Mutating a minibinder against an HNH domain-containing protein

The target, an HNH domain-containing protein from Pseudomonadota (possibly one domain of it): MPTAIQRHRHQAFQTQSQRCFYCGAPMWETDPSKFAAHFRLSIAEAGHFRCTAEHLVARKDGGKNIGANISAACLFCNRTRHRAANALPSEQFQKKVRQRLKQGKWHPPHILLALHMGISNRPSEE

The starting 64-residue binder: NKKTEEEKEELEILISYGRAYLKKAKADKETKEIFLKIVDALEKGGASPETVIKFFRFVMKLLQ

Predicted structure:
């Protein structure tokens, strides 16, 4: 049986059209193989885009495991935000990610271009 | 309007990553300079995201 966090993550994943809350990249939930094949990435490269439950207010700051506090974020963005002891607030981190994307300095260039090439033809995942 | 702003941002990101790809690509300097000038022209000419994607699909296949 899926946990409450897994249900909220999946609901967010669907509401967000399978796109990361921060960087807008397509994500996958359980099996990277179809994702990697579709976007012509290695399995290791696809791993960065695993869908994770992102607490908008972190648990250590009192954030609850409720749908209003859980978004879907790719593993890279989630890990990067929480690397520091004092993670940026989610809205501030989102602005940082978008700025870094505009500079070509977030994901490796060949990966981001490959994602763009496949995004319009991506089949729905449930 | 908000929709036009979002489309503009996504195109900006795509072009920025296309430039970054070209700067790191294993090709001679003259080839990279020609492709970068084409990117400049696509940006200044208001090319659609679809056109820019088609260009980079071609470039990546050529330089693979």
């Amino acid at each position: 049986m899926p946990t409450a966090i897994q249900r909220h993550r999946h609901q967010a994943f669907q509401t967000q059209s399978q796109r990361c809350f921060y960087c807008g990249a397509p994500m996958w939930e359980t099996d990277p193989s179809k994702f990697a094949a579709h976007f012509r990435l290695s399995i290791a490269e696809a791993g960065h885009f695993r869908c994770t439950a992102e607490h908008l207010v972190a648990r250590k700051d009192g954030g609850k495991n409720i749908g209003a506090n859980i978004s879907a974020a790719c593993l890279f963005c989630n890990r990067t935000r929480h690397r520091a002891a004092n993670a940026l607030p989610s809205e501030q981190f989102q602005k940082k990610v978008r700025q870094r994307l505009k500079q070509g300095k977030w994901h490796p260039p060949h990966i981001l271009l490959a994602l763009h090439m496949g995004i319009s033809n991506r089949p729905s995942e449930e | 309007n908000k929709k036009t702003e979002e489309e503009k941002e996504e195109l900006e990101i795509l072009i920025s990553y296309g430039r970054a790809y070209l700067k790191k690509a294993k090709a001679d300097k003259e080839t990279k300079e020609i492709f970068l000038k084409i990117v400049d022209a696509l940006e200044k000419g208001g090319a659609s995201p679809e056109t820019v994607i088609k260009f980079f699909r071609f470039v990546m296949k050529l330089l693979q």

The site ran from target Arg98 to Asn121, with a loop at Gly104 to Pro108 between helical stretches. Binder helix 1 lay along it from Arg98 and Lys102 to Pro109 and Leu113, while helix 3 met the area around Met117. All structures and binding effects here were computed, not measured in a lab. Each mutant was compared with the reference, meaning the best design up to that point.

1. With L14F introduced, the predicted verdict for binding was severe impairment. Leu14, in binder helix 1, had rested against target His116. The phenylalanine reached Leu113 and Met117 as well, and binder Glu10 gained a hydrogen bond to His116. These added contacts did not explain the loss, though a rigid ring may have fitted less comfortably than leucine.

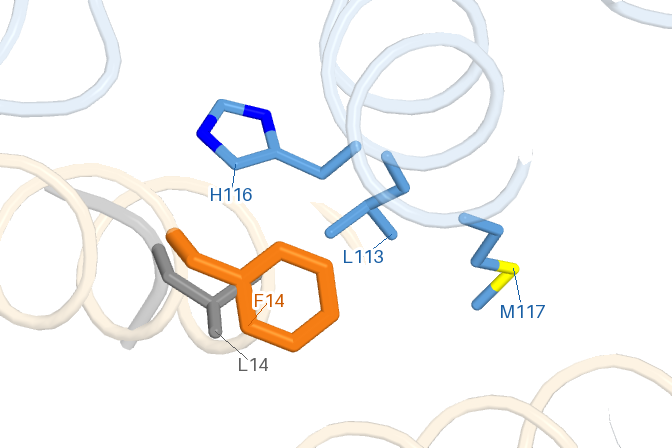
L14F beside target Leu113, His116 and Met117, with the old side chain gray, the new one orange and target residues blue. Only one of the repeated predictions is pictured each time, with dashes for its possible hydrogen bonds; the text follows the consensus of the predictions, so the two can differ.

2. The computed verdict on E10H was that binding worsened. Glu10, in helix 1, had formed a salt bridge with target Arg98. Histidine instead packed against and hydrogen-bonded to His116, while binder Ile53 and Arg57 picked up target Ser120. Apparently these did not make up for the lost charge pair.

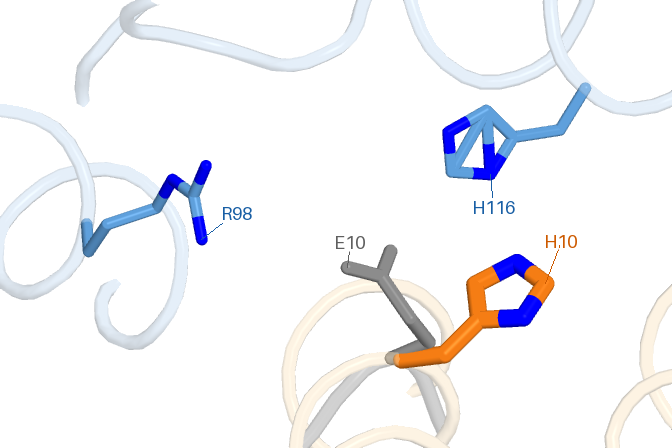
E10H with target Arg98 and His116.

3. Where Y17R was made, modelled affinity fell sharply. Tyr17, in helix 1, had nestled among target Leu101, Gly104, His107, Pro109, Leu112 and Leu113, hydrogen-bonding to the backbone of Trp106 and His107. The arginine mutant could not be placed with confidence, so its contacts were unknown. A flexible, charged side chain probably suited this largely nonpolar pocket poorly.

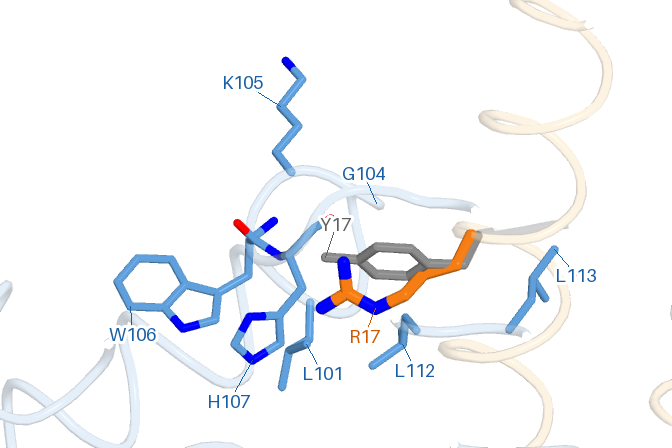
Y17R laid onto the reference pose, with target Leu101, Gly104 to His107, Leu112 and Leu113.

4. In the presence of Y17W, predicted binding appeared diminished. Tryptophan kept target Pro109, Leu112 and Leu113 but lost tyrosine's hydrogen bonds to the loop. The binder shifted, with a new backbone hydrogen bond from position 17 to target Lys102, and Glu12 replaced Glu9 as that lysine's salt-bridge partner. An aromatic ring alone was evidently not enough, which suggested that tyrosine's shape and hydroxyl mattered.

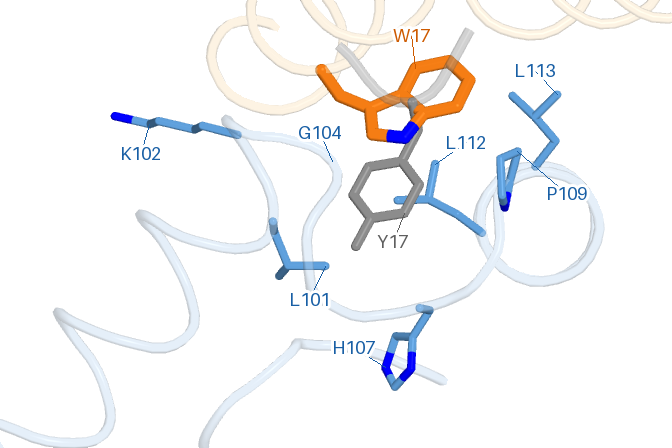
Y17W among target Leu101, Lys102, Gly104, His107, Pro109, Leu112 and Leu113.

5. Introducing A20Y brought a large predicted impairment. Ala20, about a helical turn beyond Tyr17, had sat against target Pro109. With tyrosine there, no reliable binding arrangement emerged. The likely reading was that the helix passed too close to the target to leave room for a ring.

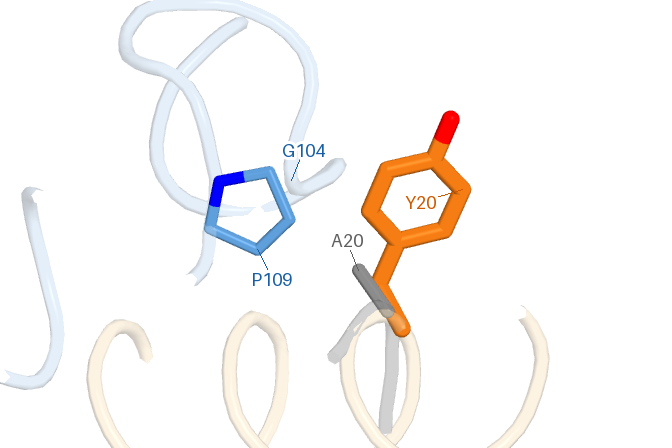
A20Y near target Gly104 and Pro109.

6. For M60N, the modelled verdict was much worse binding. Met60, in helix 3, had covered target His110, Leu113 and Met117. Asparagine touched Ile119 instead, and binder Phe56 settled against Met117. A short polar amide was presumably a poor substitute for a long nonpolar side chain on that greasy patch.

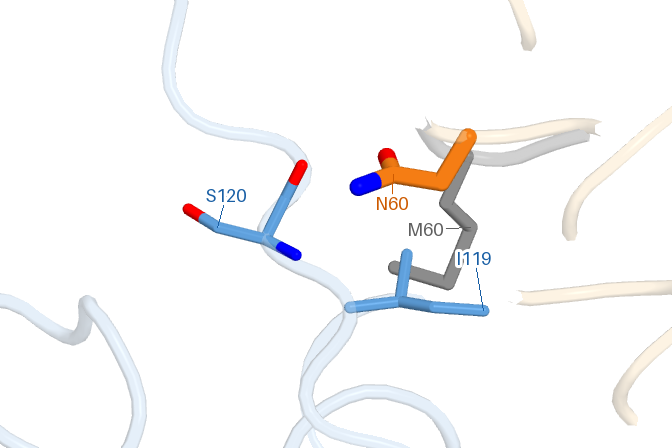
M60N with target Ile119 and Ser120, the old binder laid onto the new pose.

7. With E9A, the binder's expected affinity slipped. Glu9, in helix 1, had made salt bridges with target Arg98 and Lys102 and packed against the latter. Alanine held no lasting contact, and the neighbouring bridge from binder Glu10 to Arg98 went too. This basic end of the site seemed to want a negative charge opposite it.

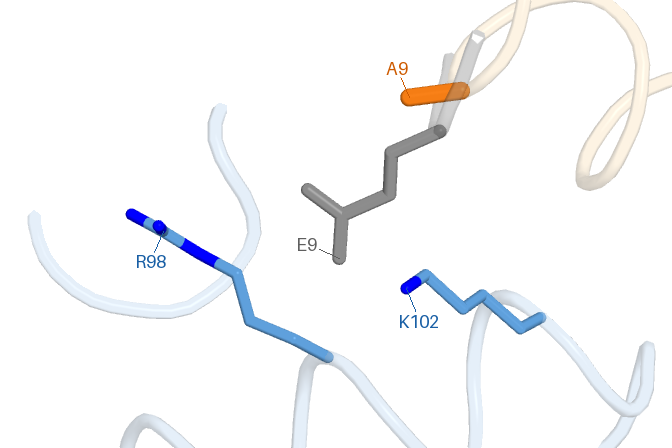
E9A with target Arg98 and Lys102.

8. With G18L present, computed binding appeared reduced. Gly18, in helix 1, had only grazed target Leu113, and leucine found no consistent partner on the target. The binder moved, bringing Ile53 and Phe56 onto Leu113 but separating Glu10, Ala20 and Tyr21 from target Arg98, Pro109 and His110, respectively. The added bulk probably disturbed how the helices were seated.

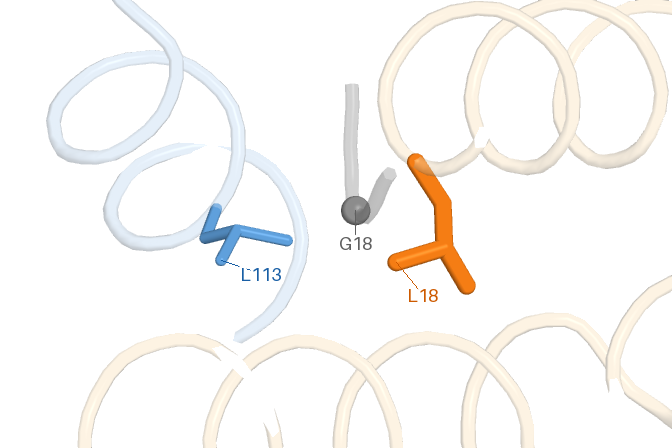
G18L near target Leu113.

9. When E12D was introduced, the prediction was impaired binding. Glu12, in helix 1, had leaned on target Lys102, whereas aspartate kept no stable contact. The charge was unchanged, so the likely problem was the shorter reach, perhaps together with aspartate's weaker preference for helices.

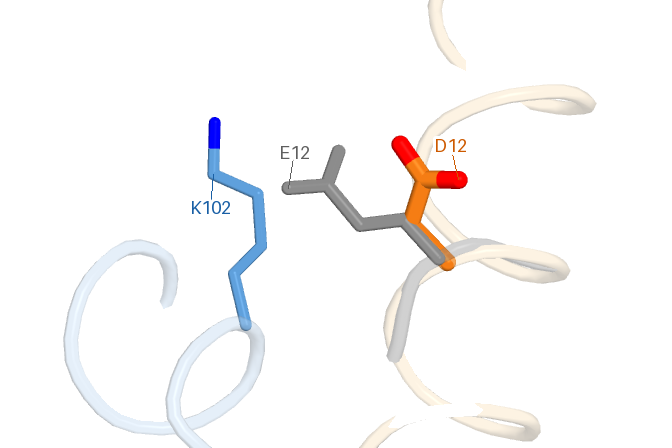
E12D with target Lys102.

10. The predicted verdict on G18F was weaker binding. Like leucine, phenylalanine made no persistent target contact, and the same interactions of binder Glu10, Ala20 and Tyr21 disappeared. Binder Ile13 gained target Leu112, and Ile53 gained Leu113 and His116. The shared losses suggested that position 18 had little room for a large side chain.

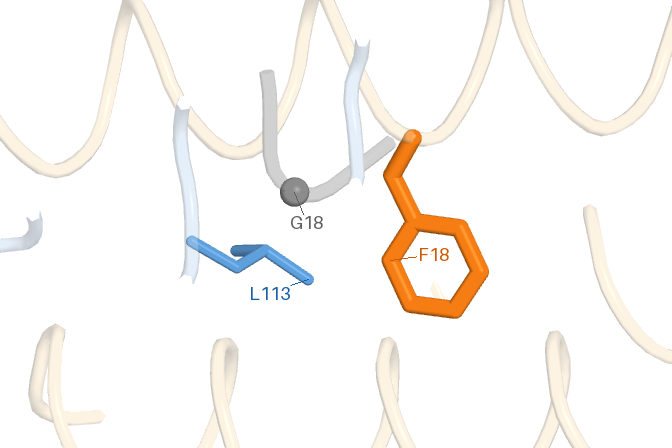
G18F near target Leu113.

11. Where I13Y was made, modelled affinity declined. Ile13, in helix 1, had tucked against target Leu101 and Lys102, but tyrosine lay against His116. Binder Glu9 lost its salt bridges, while Glu10 gained a hydrogen bond to target Ser120. The ring may have been too large for isoleucine's spot, drawing this end of the helix away from the basic residues.

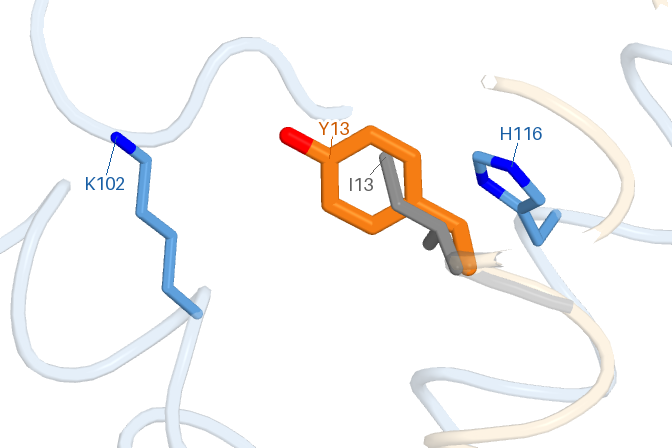
I13Y with target Lys102 and His116, the old binder laid onto the new pose.

12. In the presence of E10Q, binding was predicted to be diminished. Glutamine, close to glutamate in size but neutral, gave up the bridge to target Arg98 and merely brushed His116, which binder Ile53 now also contacted. Together with E10H, this pointed to the charge being useful in this reference.

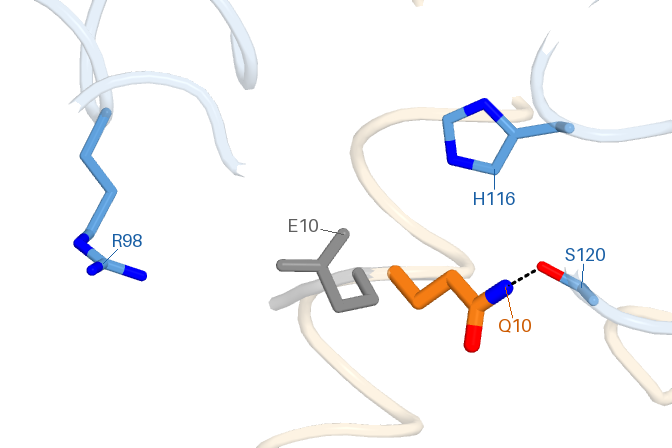
E10Q with target Arg98, His116 and Ser120.

13. With S16A introduced, the computed verdict was improvement. Ser16, in helix 1, had hydrogen-bonded to the backbone of target Lys102, while alanine only skimmed Leu101 to Gly104. The contacts offered no clear reason for the gain, but alanine favors helices and is cheaper to strip of water than serine. This mutant became the reference.

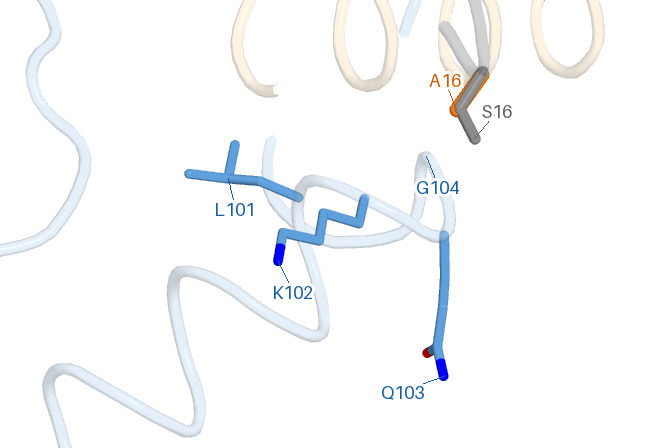
S16A beside target Leu101, Lys102, Gln103 and Gly104.

14. For L14F on the S16A background, predicted binding worsened greatly. Phenylalanine kept leucine's contact with target His116 and added Leu113. Once again, touching more of the target did not amount to a better fit.

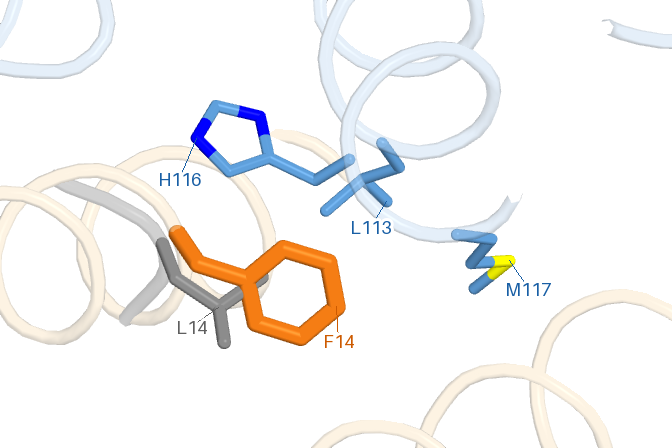
L14F with target Leu113, His116 and Met117.

15. Where F56M was made, expected affinity climbed steeply. Phe56, in helix 3, had hardly reached target Met117, whereas methionine packed against Leu113. Binder Tyr21 gained target Pro109 and Ile53 gained His116, so the flexible side chain may have let both helices settle more snugly. Tyr17 lost a contact with target Pro108, and Glu10 lost its bridge to Arg98, which was evidently dispensable in this arrangement. The reference now carried S16A and F56M.

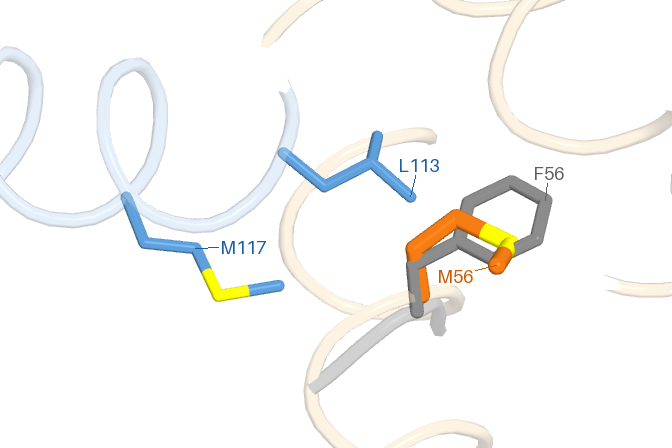
F56M with target Leu113 and Met117.

16. With L14F added to that double mutant, modelled binding appeared greatly diminished. The ring again touched target Leu113 as well as His116. Binder Ala16 gained target Lys102, but Tyr21 lost Pro109, and Ile53 lost His116 and Met117. Crowding was a plausible explanation on all three backgrounds.

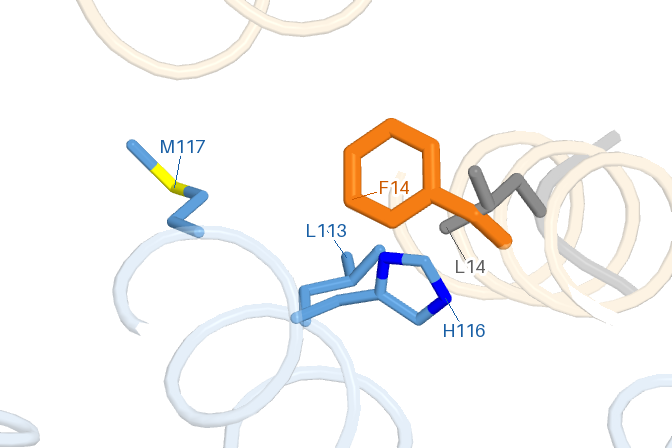
L14F on the double mutant, with target Leu113, His116 and Met117.

17. When K24R was introduced, the predicted verdict was essentially no change. Lys24, late in helix 1, had rested on target Pro109, and arginine did likewise, as one might expect of another long, basic side chain. The reference kept its lysine.

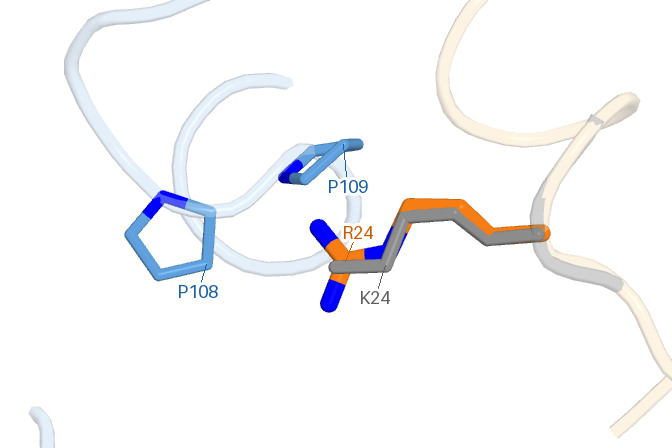
K24R with target Pro108 and Pro109.

18. The computed verdict on K24Q was roughly steady binding. Glutamine also lay against target Pro109, suggesting that this contact relied on the side chain's hydrocarbon stretch rather than its charge. The mutation was not carried forward.

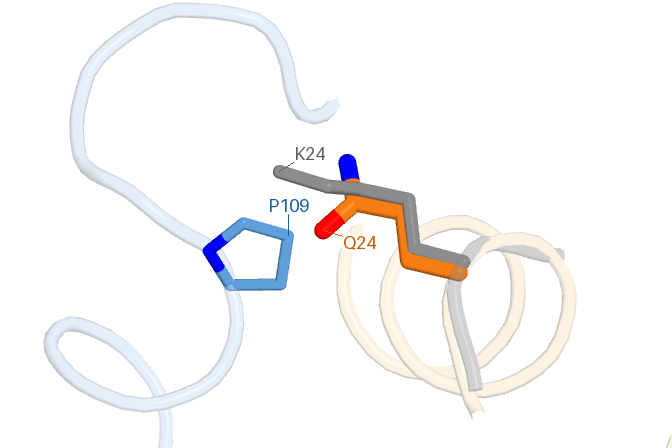
K24Q with target Pro109.

19. Where E9D was made, predicted affinity was about preserved. Aspartate lost the bridge to target Arg98 but still paired with and packed against Lys102. Set beside E9A, although that was made on an earlier reference, this suggested that an acid able to reach Lys102 was enough. The reference kept Glu9.

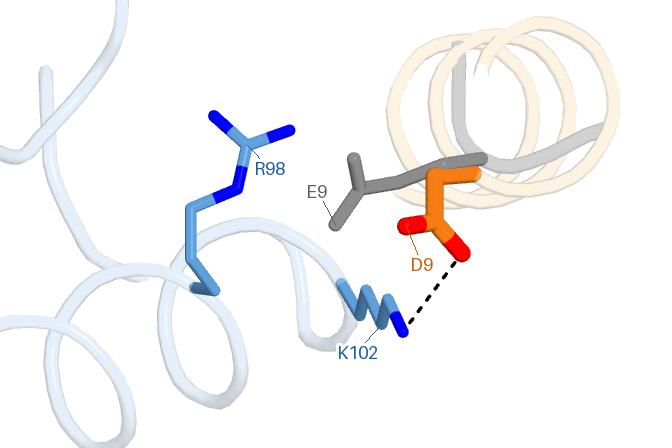
E9D with target Arg98 and Lys102.

The best design overall carried S16A and F56M, and was predicted to bind far better than the start, with a confidently modelled interface: NKKTEEEKEELEILIAYGRAYLKKAKADKETKEIFLKIVDALEKGGASPETVIKFMRFVMKLLQ

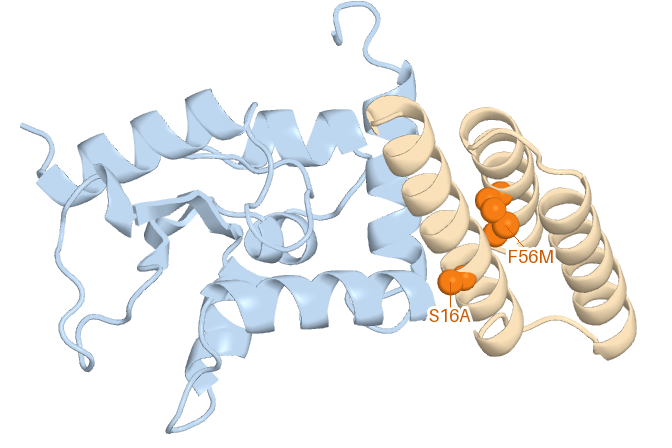
The whole final complex, with the target pale blue, the binder pale orange and the side chains that differ from the start as orange spheres.

As for what this target wants from a binder, the predictions favored tyrosine at binder position 17, filling the pocket between target Leu101 and Leu113 and hydrogen-bonding to the loop backbone. Neither arginine nor tryptophan could stand in for it. Around it they favored aliphatic Ile13 and Leu14, alanine at 16 and 20, and glycine at 18. On helix 3, flexible, nonpolar methionines at 56 and 60 suited the patch around target Leu113. Binder Tyr21, Ile53 and Arg57 also contributed contacts but were never varied.

At the basic end of the site, the predictions favored an acid at binder position 9 and the longer reach of glutamate at 12, both facing target Lys102. Glutamate was also preferred at 10, though that was only tested before its salt bridge disappeared, while position 24 tolerated lysine, arginine or glutamine. The changes they argued against were aromatic rings at 13, 14 and 20, bulk at 18, a short polar side chain at 60, and removing the charge at 9.